# Mutating an antibody against a lipoprotein

A glutamate in the last helix of the target, a periplasmic or secreted lipoprotein, lay where both chains of an antibody Fv met it. All structures and outcomes here were computed rather than measured, so every judgment of binding is a prediction.

Target sequence: MTKVPTLPYTKIVRALQRDGWTIVRQTGSHIRLQKHIGTEVLKLIVPAHRPVKRSTLAHILEQARLSPDRFLELL

Starting design: VH: QVQLVQSGSELKKPGASVKVSCKASGYTFTDHKINWVRQAPGQGLEWMGWIHPDLGITTYAQGFTGRFVFSLDTSVSTAYLQISSLKAEDTAVYYCARPRYIRGPGGQYYSVLDVWGQGTTVTVSS VL: DIQMTQSPSTLSASVGDRVTITCRASQSIYELLAWYQQKPGKAPKLLIYKATSLQSGVPSRFSGSGSGTEFTLTISSLQPDDFATYYCQQYDKSPYTFGQGTKLEIK

Predicted complex (target, then binder):
Amino acid sequence: MTKVPTLPYTKIVRALQRDGWTIVRQTGSHIRLQKHIGTEVLKLIVPAHRPVKRSTLAHILEQARLSPDRFLELL
Amino acid sequence: QVQLVQSGSELKKPGASVKVSCKASGYTFTDHKINWVRQAPGQGLEWMGWIHPDLGITTYAQGFTGRFVFSLDTSVSTAYLQISSLKAEDTAVYYCARPRYIRGPGGQYYSVLDVWGQGTTVTVSS
Amino acid sequence: DIQMTQSPSTLSASVGDRVTITCRASQSIYELLAWYQQKPGKAPKLLIYKATSLQSGVPSRFSGSGSGTEFTLTISSLQPDDFATYYCQQYDKSPYTFGQGTKLEIK
Repeated sequence: MTKVPTLPYTKIVRALQRDGWTIVRQTGSHIRLQKHIGTEVLKLIVPAHRPVKRSTLAHILEQARLSPDRFLELL
Repeated sequence: QVQLVQSGSELKKPGASVKVSCKASGYTFTDHKINWVRQAPGQGLEWMGWIHPDLGITTYAQGFTGRFVFSLDTSVSTAYLQISSLKAEDTAVYYCARPRYIRGPGGQYYSVLDVWGQGTTVTVSS
Repeated sequence: DIQMTQSPSTLSASVGDRVTITCRASQSIYELLAWYQQKPGKAPKLLIYKATSLQSGVPSRFSGSGSGTEFTLTISSLQPDDFATYYCQQYDKSPYTFGQGTKLEIK
């Protein structure tokens, strides 16, 4: 099982964009993203601090429906 | 003129180690992963994995999770493949390759190997 | 792991012939397939990506087709420069596996 590293939020957001997520709003310390899958709209919030803890990143990837291996490809 | 230039051929005995270099030029080294591909004599291509040049993160295909180590020196834009405890079955040409990103359906990115090093022949014999 | 199976393993043909090489994936890889050409002693060269898109600088006699699990590389009129080994590779899921290769030989 691949473990995710501790990363700056900017790299996490960039990888999510490479997975088809778009930034819809940034408010202070939070970046809001969404992704369209057919008629479904998925929503996600990434904390904008450096670095993002491994546990927080793991939860973000679960919410994004993005495997750790695929996420690492997009970095 | 993106280039990957590899170190020269190596002749080794079983049990030794080898370190193959792959020097990149013509692009920002930290913008692209480096993939490694093996080709045993008379055989096909075998994807070994990649290293992220900025983060140092590695992925190895299952058959390469032991004696094979990818590493980097970003100060000289060079990637390395080290193979320890060499066996006769490690005799092969080893290629480094740089991916090009391609946009897929739904905006996701994928990658193909568009630039290849010339290959380094490693021969392991007693 | 996604297995990639090429056929035939070896193909003998003459200059001017139309040749086809098949690549089959063990599961759907959508259109995420590349074709490479390799000549003896040389590194592979990317020919086709996205199953059907021709890489810049590759002659138009090369074409690709297919999606899902079955893919074909076609050379419409074989030239002397085309005698080489051809590999498919899926780039959908790690490990990014290659087919075993098809050697195209002069008849």

Antibody residues are marked VH or VL and numbered sequentially along each chain; unmarked residues belong to the target. The glutamate, E73, sat just before the final residue, L75. VH CDR-H2 faced this end and the nearby L7 and K11, while CDR-H3 reached R18, D19 and R70.

## Trial 1: VL Y96F

VL Y96, in CDR-L3, packed against E73 and hydrogen-bonded to it. The mutation to phenylalanine ranked higher and was carried forward. The ring still lay against E73, although its hydrogen bond was gone, as was the one from VH W50. Packing probably mattered more here than the hydroxyl.

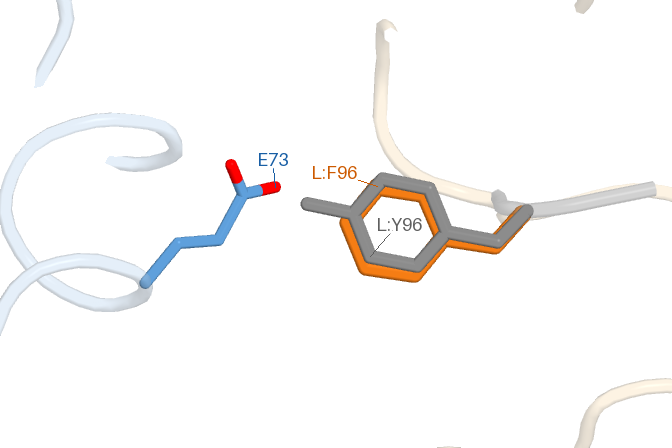
VL Y96F beside E73, with the old side chain gray, the new one orange and target residues blue. Throughout, dashed lines are the polar contacts of just the one model drawn; the description keeps to bonds found in a majority of the models.

## Trial 2: VH Y110E

VH Y110, in CDR-H3, rested on R70. Glutamate ranked far lower than the best design so far, and no reliable pose emerged. Although an acid could in principle pair with arginine, the broad aromatic surface was apparently worth more.

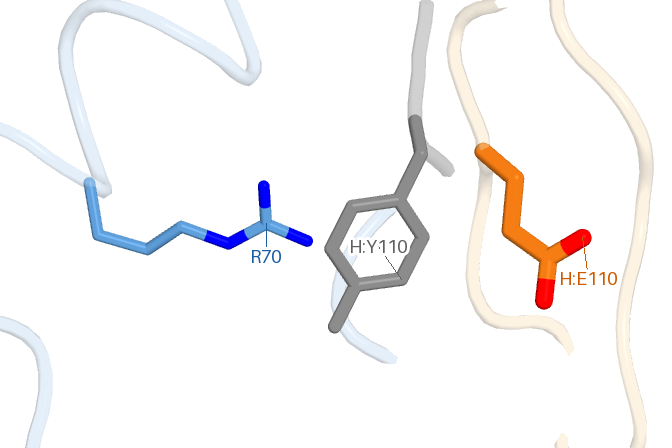
VH Y110E with R70.

## Trial 3: VH I57F + VL S94G

VH I57, in CDR-H2, grazed P5, L72 and L75, while VL S94, in CDR-L3, brushed E73. The calculation disfavored the pair. The phenylalanine packed against P5 and L75, and the glycine remained marginal. These contacts did not explain the loss, and neither mutation could be blamed alone.

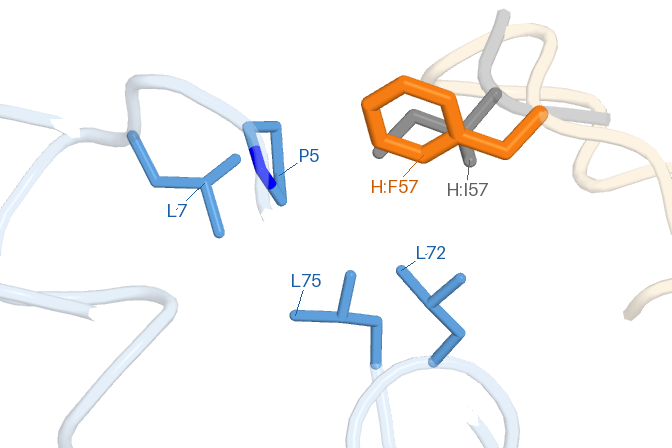
VH I57F among P5, L7, L72 and L75.

## Trial 4: VH P99E + VL F96Y

VH P99, in CDR-H3, had no persistent target contact, and VL F96 lay against E73. Together the mutations ranked worse. The restored tyrosine regained its hydrogen bond, and VH Y101 packed against and hydrogen-bonded to R18, but the new glutamate found no partner. The reversal of trial 1 may have been enough, leaving the effect of replacing the proline unknown.

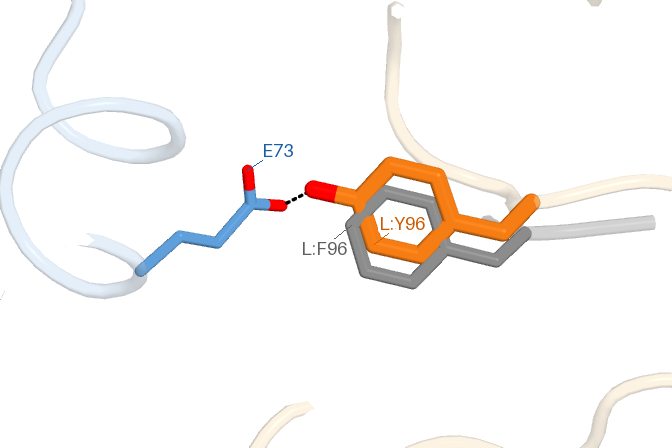
VL F96Y next to E73.

## Trial 5: VH L55V

VH L55, in CDR-H2, bridged L7 and L75. Shortening it to valine was predicted to be deleterious. Valine kept L7 but lost L75, even as VH Y101 gained contacts with R18, E73 and L74. Spanning this hydrophobic patch seemed to require leucine's reach.

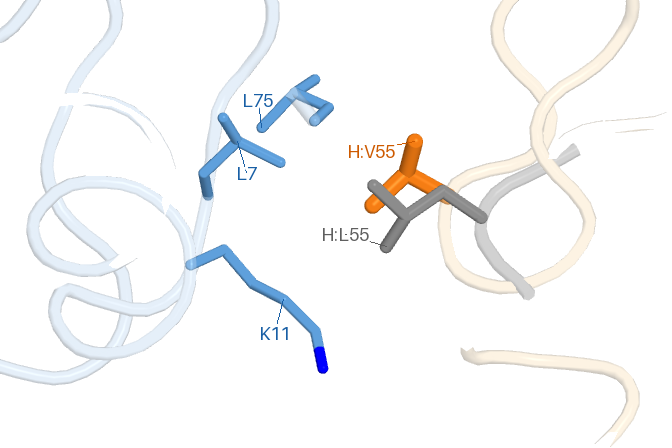
VH L55V near L7, K11 and L75.

## Trial 6: VH Y110D

Aspartate replaced the VH Y110 ring that lay on R70. This design ranked much worse and could not be placed on the target with confidence. Both acids had now fared alike, suggesting that opposite charge could not stand in for the ring.

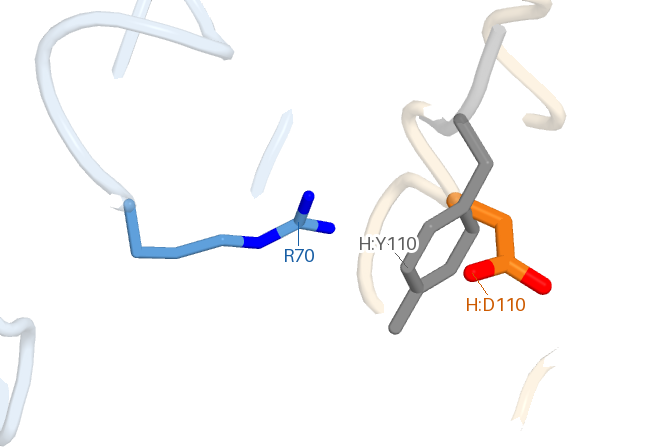
VH Y110D alongside R70.

## Trial 7: VH L55V + VH Y109Q

VH L55 touched L7 and L75. VH Y109, in CDR-H3, packed against R18 and used its backbone to hydrogen-bond with R70 and the backbone of R18. The combination ranked lower. Glutamine preserved all of the tyrosine's contacts, whereas valine now touched only K11. Since valine had already lost ground alone, glutamine was not necessarily harmful.

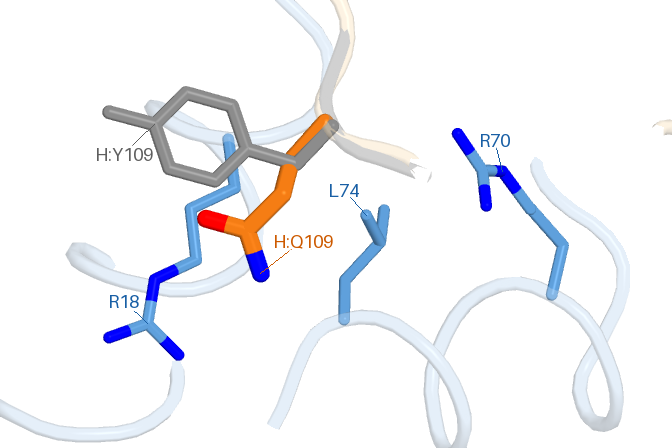
VH Y109Q with R18, R70 and L74.

## Trial 8: VL S94L

VL S94 made only glancing contact with E73. Leucine was disfavored by the calculation. It reached D69, VH K33 gained a hydrogen bond to the L72 backbone, and VH S111 gained one to E73, but VH W50 slipped off L72. A greasy side chain beside an acid may have been poor compensation for that packing.

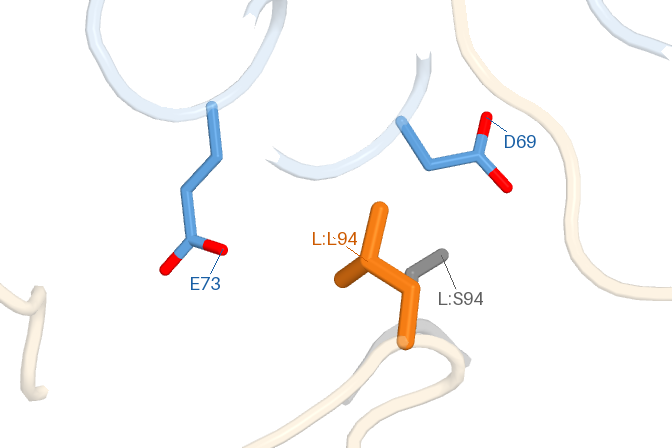
VL S94L near D69 and E73.

## Trial 9: VH K33A

VH K33, in CDR-H1, packed against E73 and hydrogen-bonded to the backbones of E73 and L75. Alanine was predicted to be strongly deleterious, with no dependable pose. Lysine's positive amine suits the exposed backbone oxygens at the end of a helix, so the mutation probably removed an anchor.

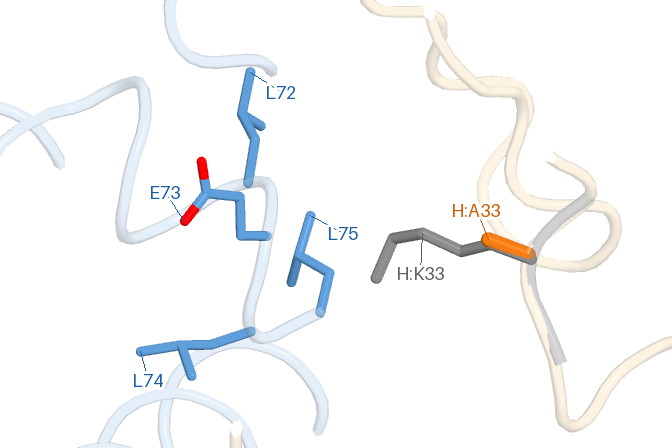
VH K33A, overlaid on the earlier design's pose, with L72, E73, L74 and L75.

## Trial 10: VH W50V

The broad ring of VH W50, in CDR-H2, covered L72 and E73. With valine, the design ranked far lower. The small side chain made no lasting contact, and VH H52 lost its hydrogen bond to the L75 backbone. Tryptophan thus appeared both to bury surface and to support neighboring interactions.

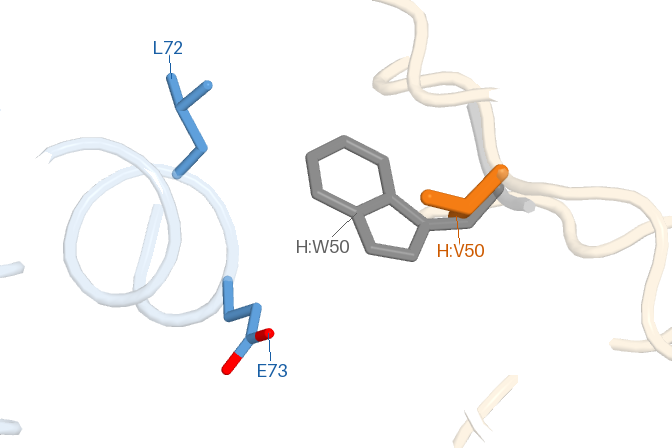
VH W50V opposite L72 and E73.

## Trial 11: VH L55G + VH I57Q

VH L55 packed against L7 and L75, and VH I57 skimmed P5, L72 and L75. The calculation heavily disfavored this pair. Glycine lost hold of the target, although glutamine packed against P5 and L72 and VH Y101 picked up R18, E73 and L74. Uncovering the leucine patch was a plausible cause, but the two effects were not separated.

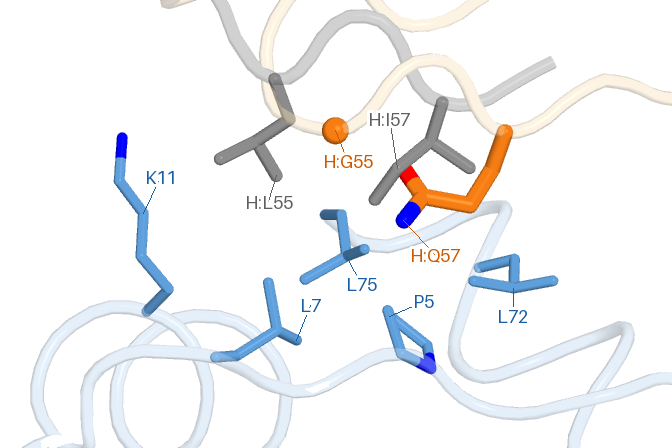
VH L55G + VH I57Q amid P5, L7, K11, L72 and L75.

## Trial 12: VH L55R

Arginine took the place of VH L55 between L7 and L75, and the result ranked far worse. It left both leucines, hydrogen-bonded to the T6 backbone and came close to the target's R54. Lost hydrophobic packing and repulsion between like charges probably outweighed the extra contacts made by VH K33 and VH Y101.

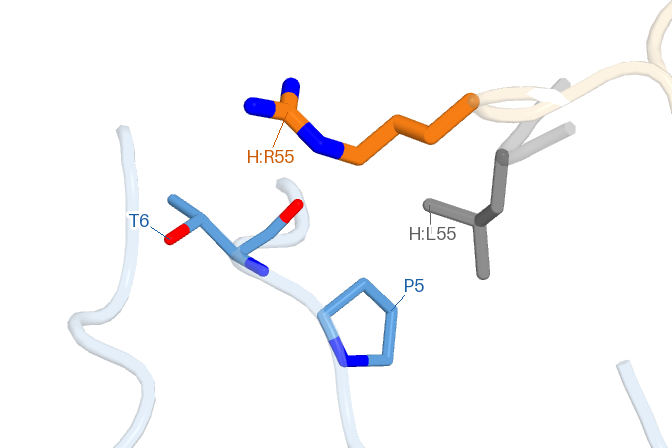
VH L55R with P5 and T6, the old binder overlaid on the new pose.

## Trial 13: VL F96G

VL F96 pressed its ring against E73. Reducing it to glycine lowered the ranking. The contact disappeared, and a new hydrogen bond from VL S94 to E73 did not make up for it. As in trial 1, nonpolar cover seemed more useful than another polar bond.

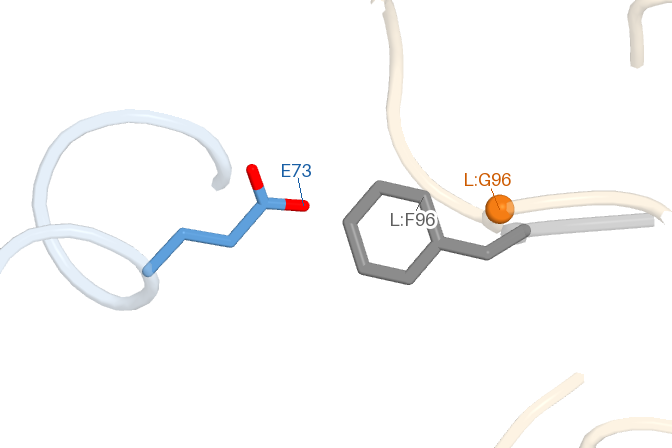
VL F96G facing E73.

## Trial 14: VH D54Y

VH D54, in CDR-H2, formed a salt bridge with K11. Tyrosine was predicted to be deleterious. It packed against L7, P8 and K11, while VH K33, VH L55 and VH Y101 also gained contacts. The charge pair was apparently more valuable than all this added contact.

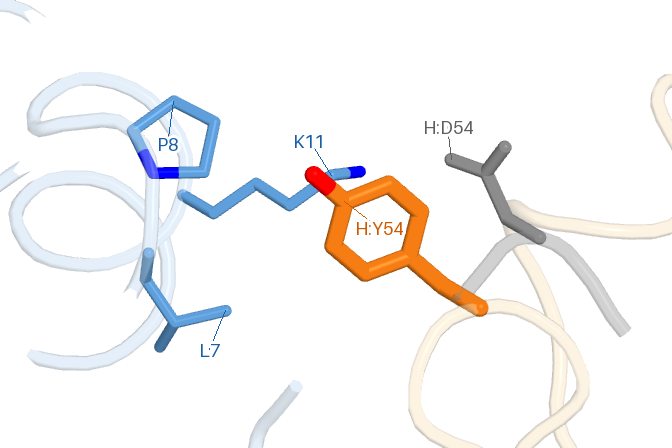
VH D54Y beside L7, P8 and K11.

## Trial 15: VH H52N + VL D92L

VH H52, in CDR-H2, packed against L75 and hydrogen-bonded to its backbone; VL D92, in CDR-L3, had no regular target contact. The pair was predicted to be beneficial, and both mutations joined VL Y96F in the best design so far. Asparagine kept the hydrogen bond without the packing, and leucine stayed clear of the target. The contacts did not account for the gain or show which mutation produced it.

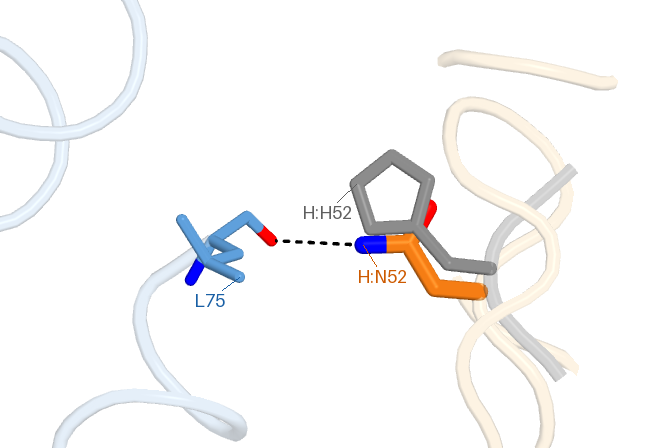
VH H52N next to L75.

## Trial 16: VH Y109F

VH Y109 lay against R18, with its backbone hydrogen-bonded to R18 and R70. Phenylalanine was predicted to be neutral and was not kept. Every contact survived, as with glutamine earlier, suggesting that this position worked largely through its backbone.

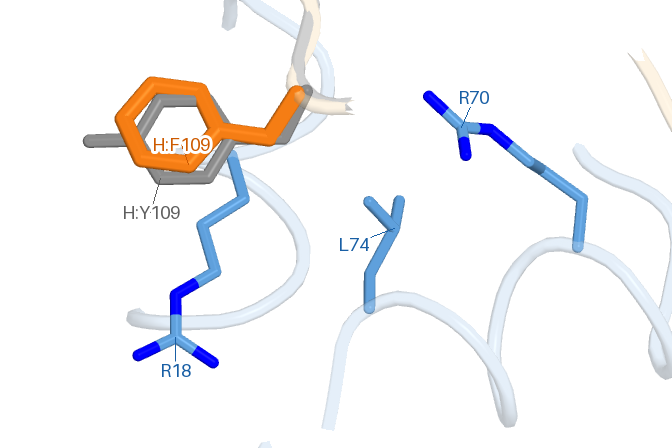
VH Y109F near R18, R70 and L74.

## Trial 17: VH Y101F

VH Y101, in CDR-H3, had no stable target contact in the best design so far, despite reaching the target in several discarded variants. Phenylalanine ranked far higher and was retained. It packed against R18 and L74. Without a hydroxyl needing water or a partner, the ring could presumably settle more readily between the leucine and the arginine's nonpolar stem.

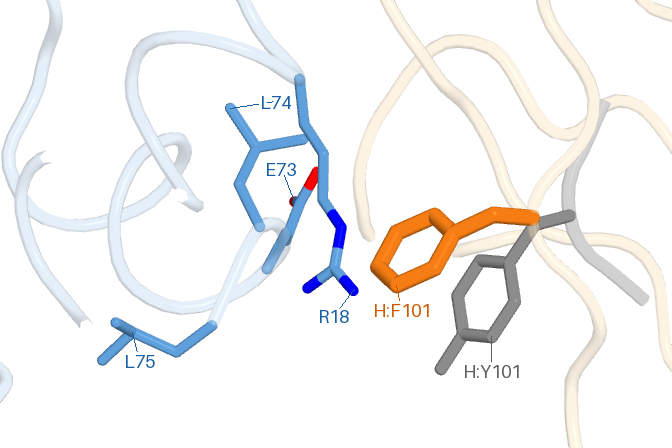
VH Y101F among R18, E73, L74 and L75.

## The final design

The best design overall came from trial 17 and carried VH H52N + VH Y101F + VL D92L + VL Y96F. It ranked far higher than the start, and its interface was predicted with confidence, although VH N52 no longer appeared among the contacts.

Final design: VH: QVQLVQSGSELKKPGASVKVSCKASGYTFTDHKINWVRQAPGQGLEWMGWINPDLGITTYAQGFTGRFVFSLDTSVSTAYLQISSLKAEDTAVYYCARPRFIRGPGGQYYSVLDVWGQGTTVTVSS VL: DIQMTQSPSTLSASVGDRVTITCRASQSIYELLAWYQQKPGKAPKLLIYKATSLQSGVPSRFSGSGSGTEFTLTISSLQPDDFATYYCQQYLKSPFTFGQGTKLEIK

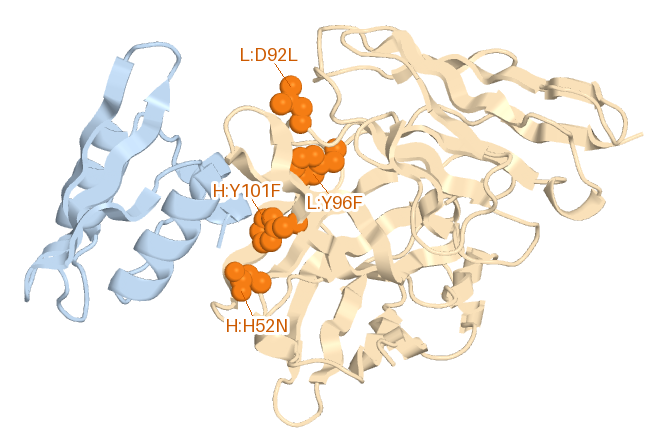
The final complex, with the target pale blue, the binder pale orange and the mutated side chains as orange spheres.

## What this target wants from a binder

The predictions favored a firm hold on the target's last helix: lysine at VH 33 for the backbone of L72, E73 and L75, tryptophan at VH 50 over L72 and E73, and tyrosine at VH 110 against R70. Phenylalanine was preferred to tyrosine both at VL 96, beside E73, and at VH 101, against R18 and L74.

Around this core, they favored leucine at VH 55 to span L7 and L75, and aspartate at VH 54 to pair with K11. VH 109 supplied backbone hydrogen bonds and could do without its hydroxyl. Asparagine at VH 52 and leucine at VL 92 were supported only as a pair.

The calculations argued against acids at VH 110, small side chains at VH 33, VH 50 or VL 96, a shorter or positive residue at VH 55, and leucine at VL 94. Extra contacts seldom helped when they cost an existing salt bridge or hydrophobic fit.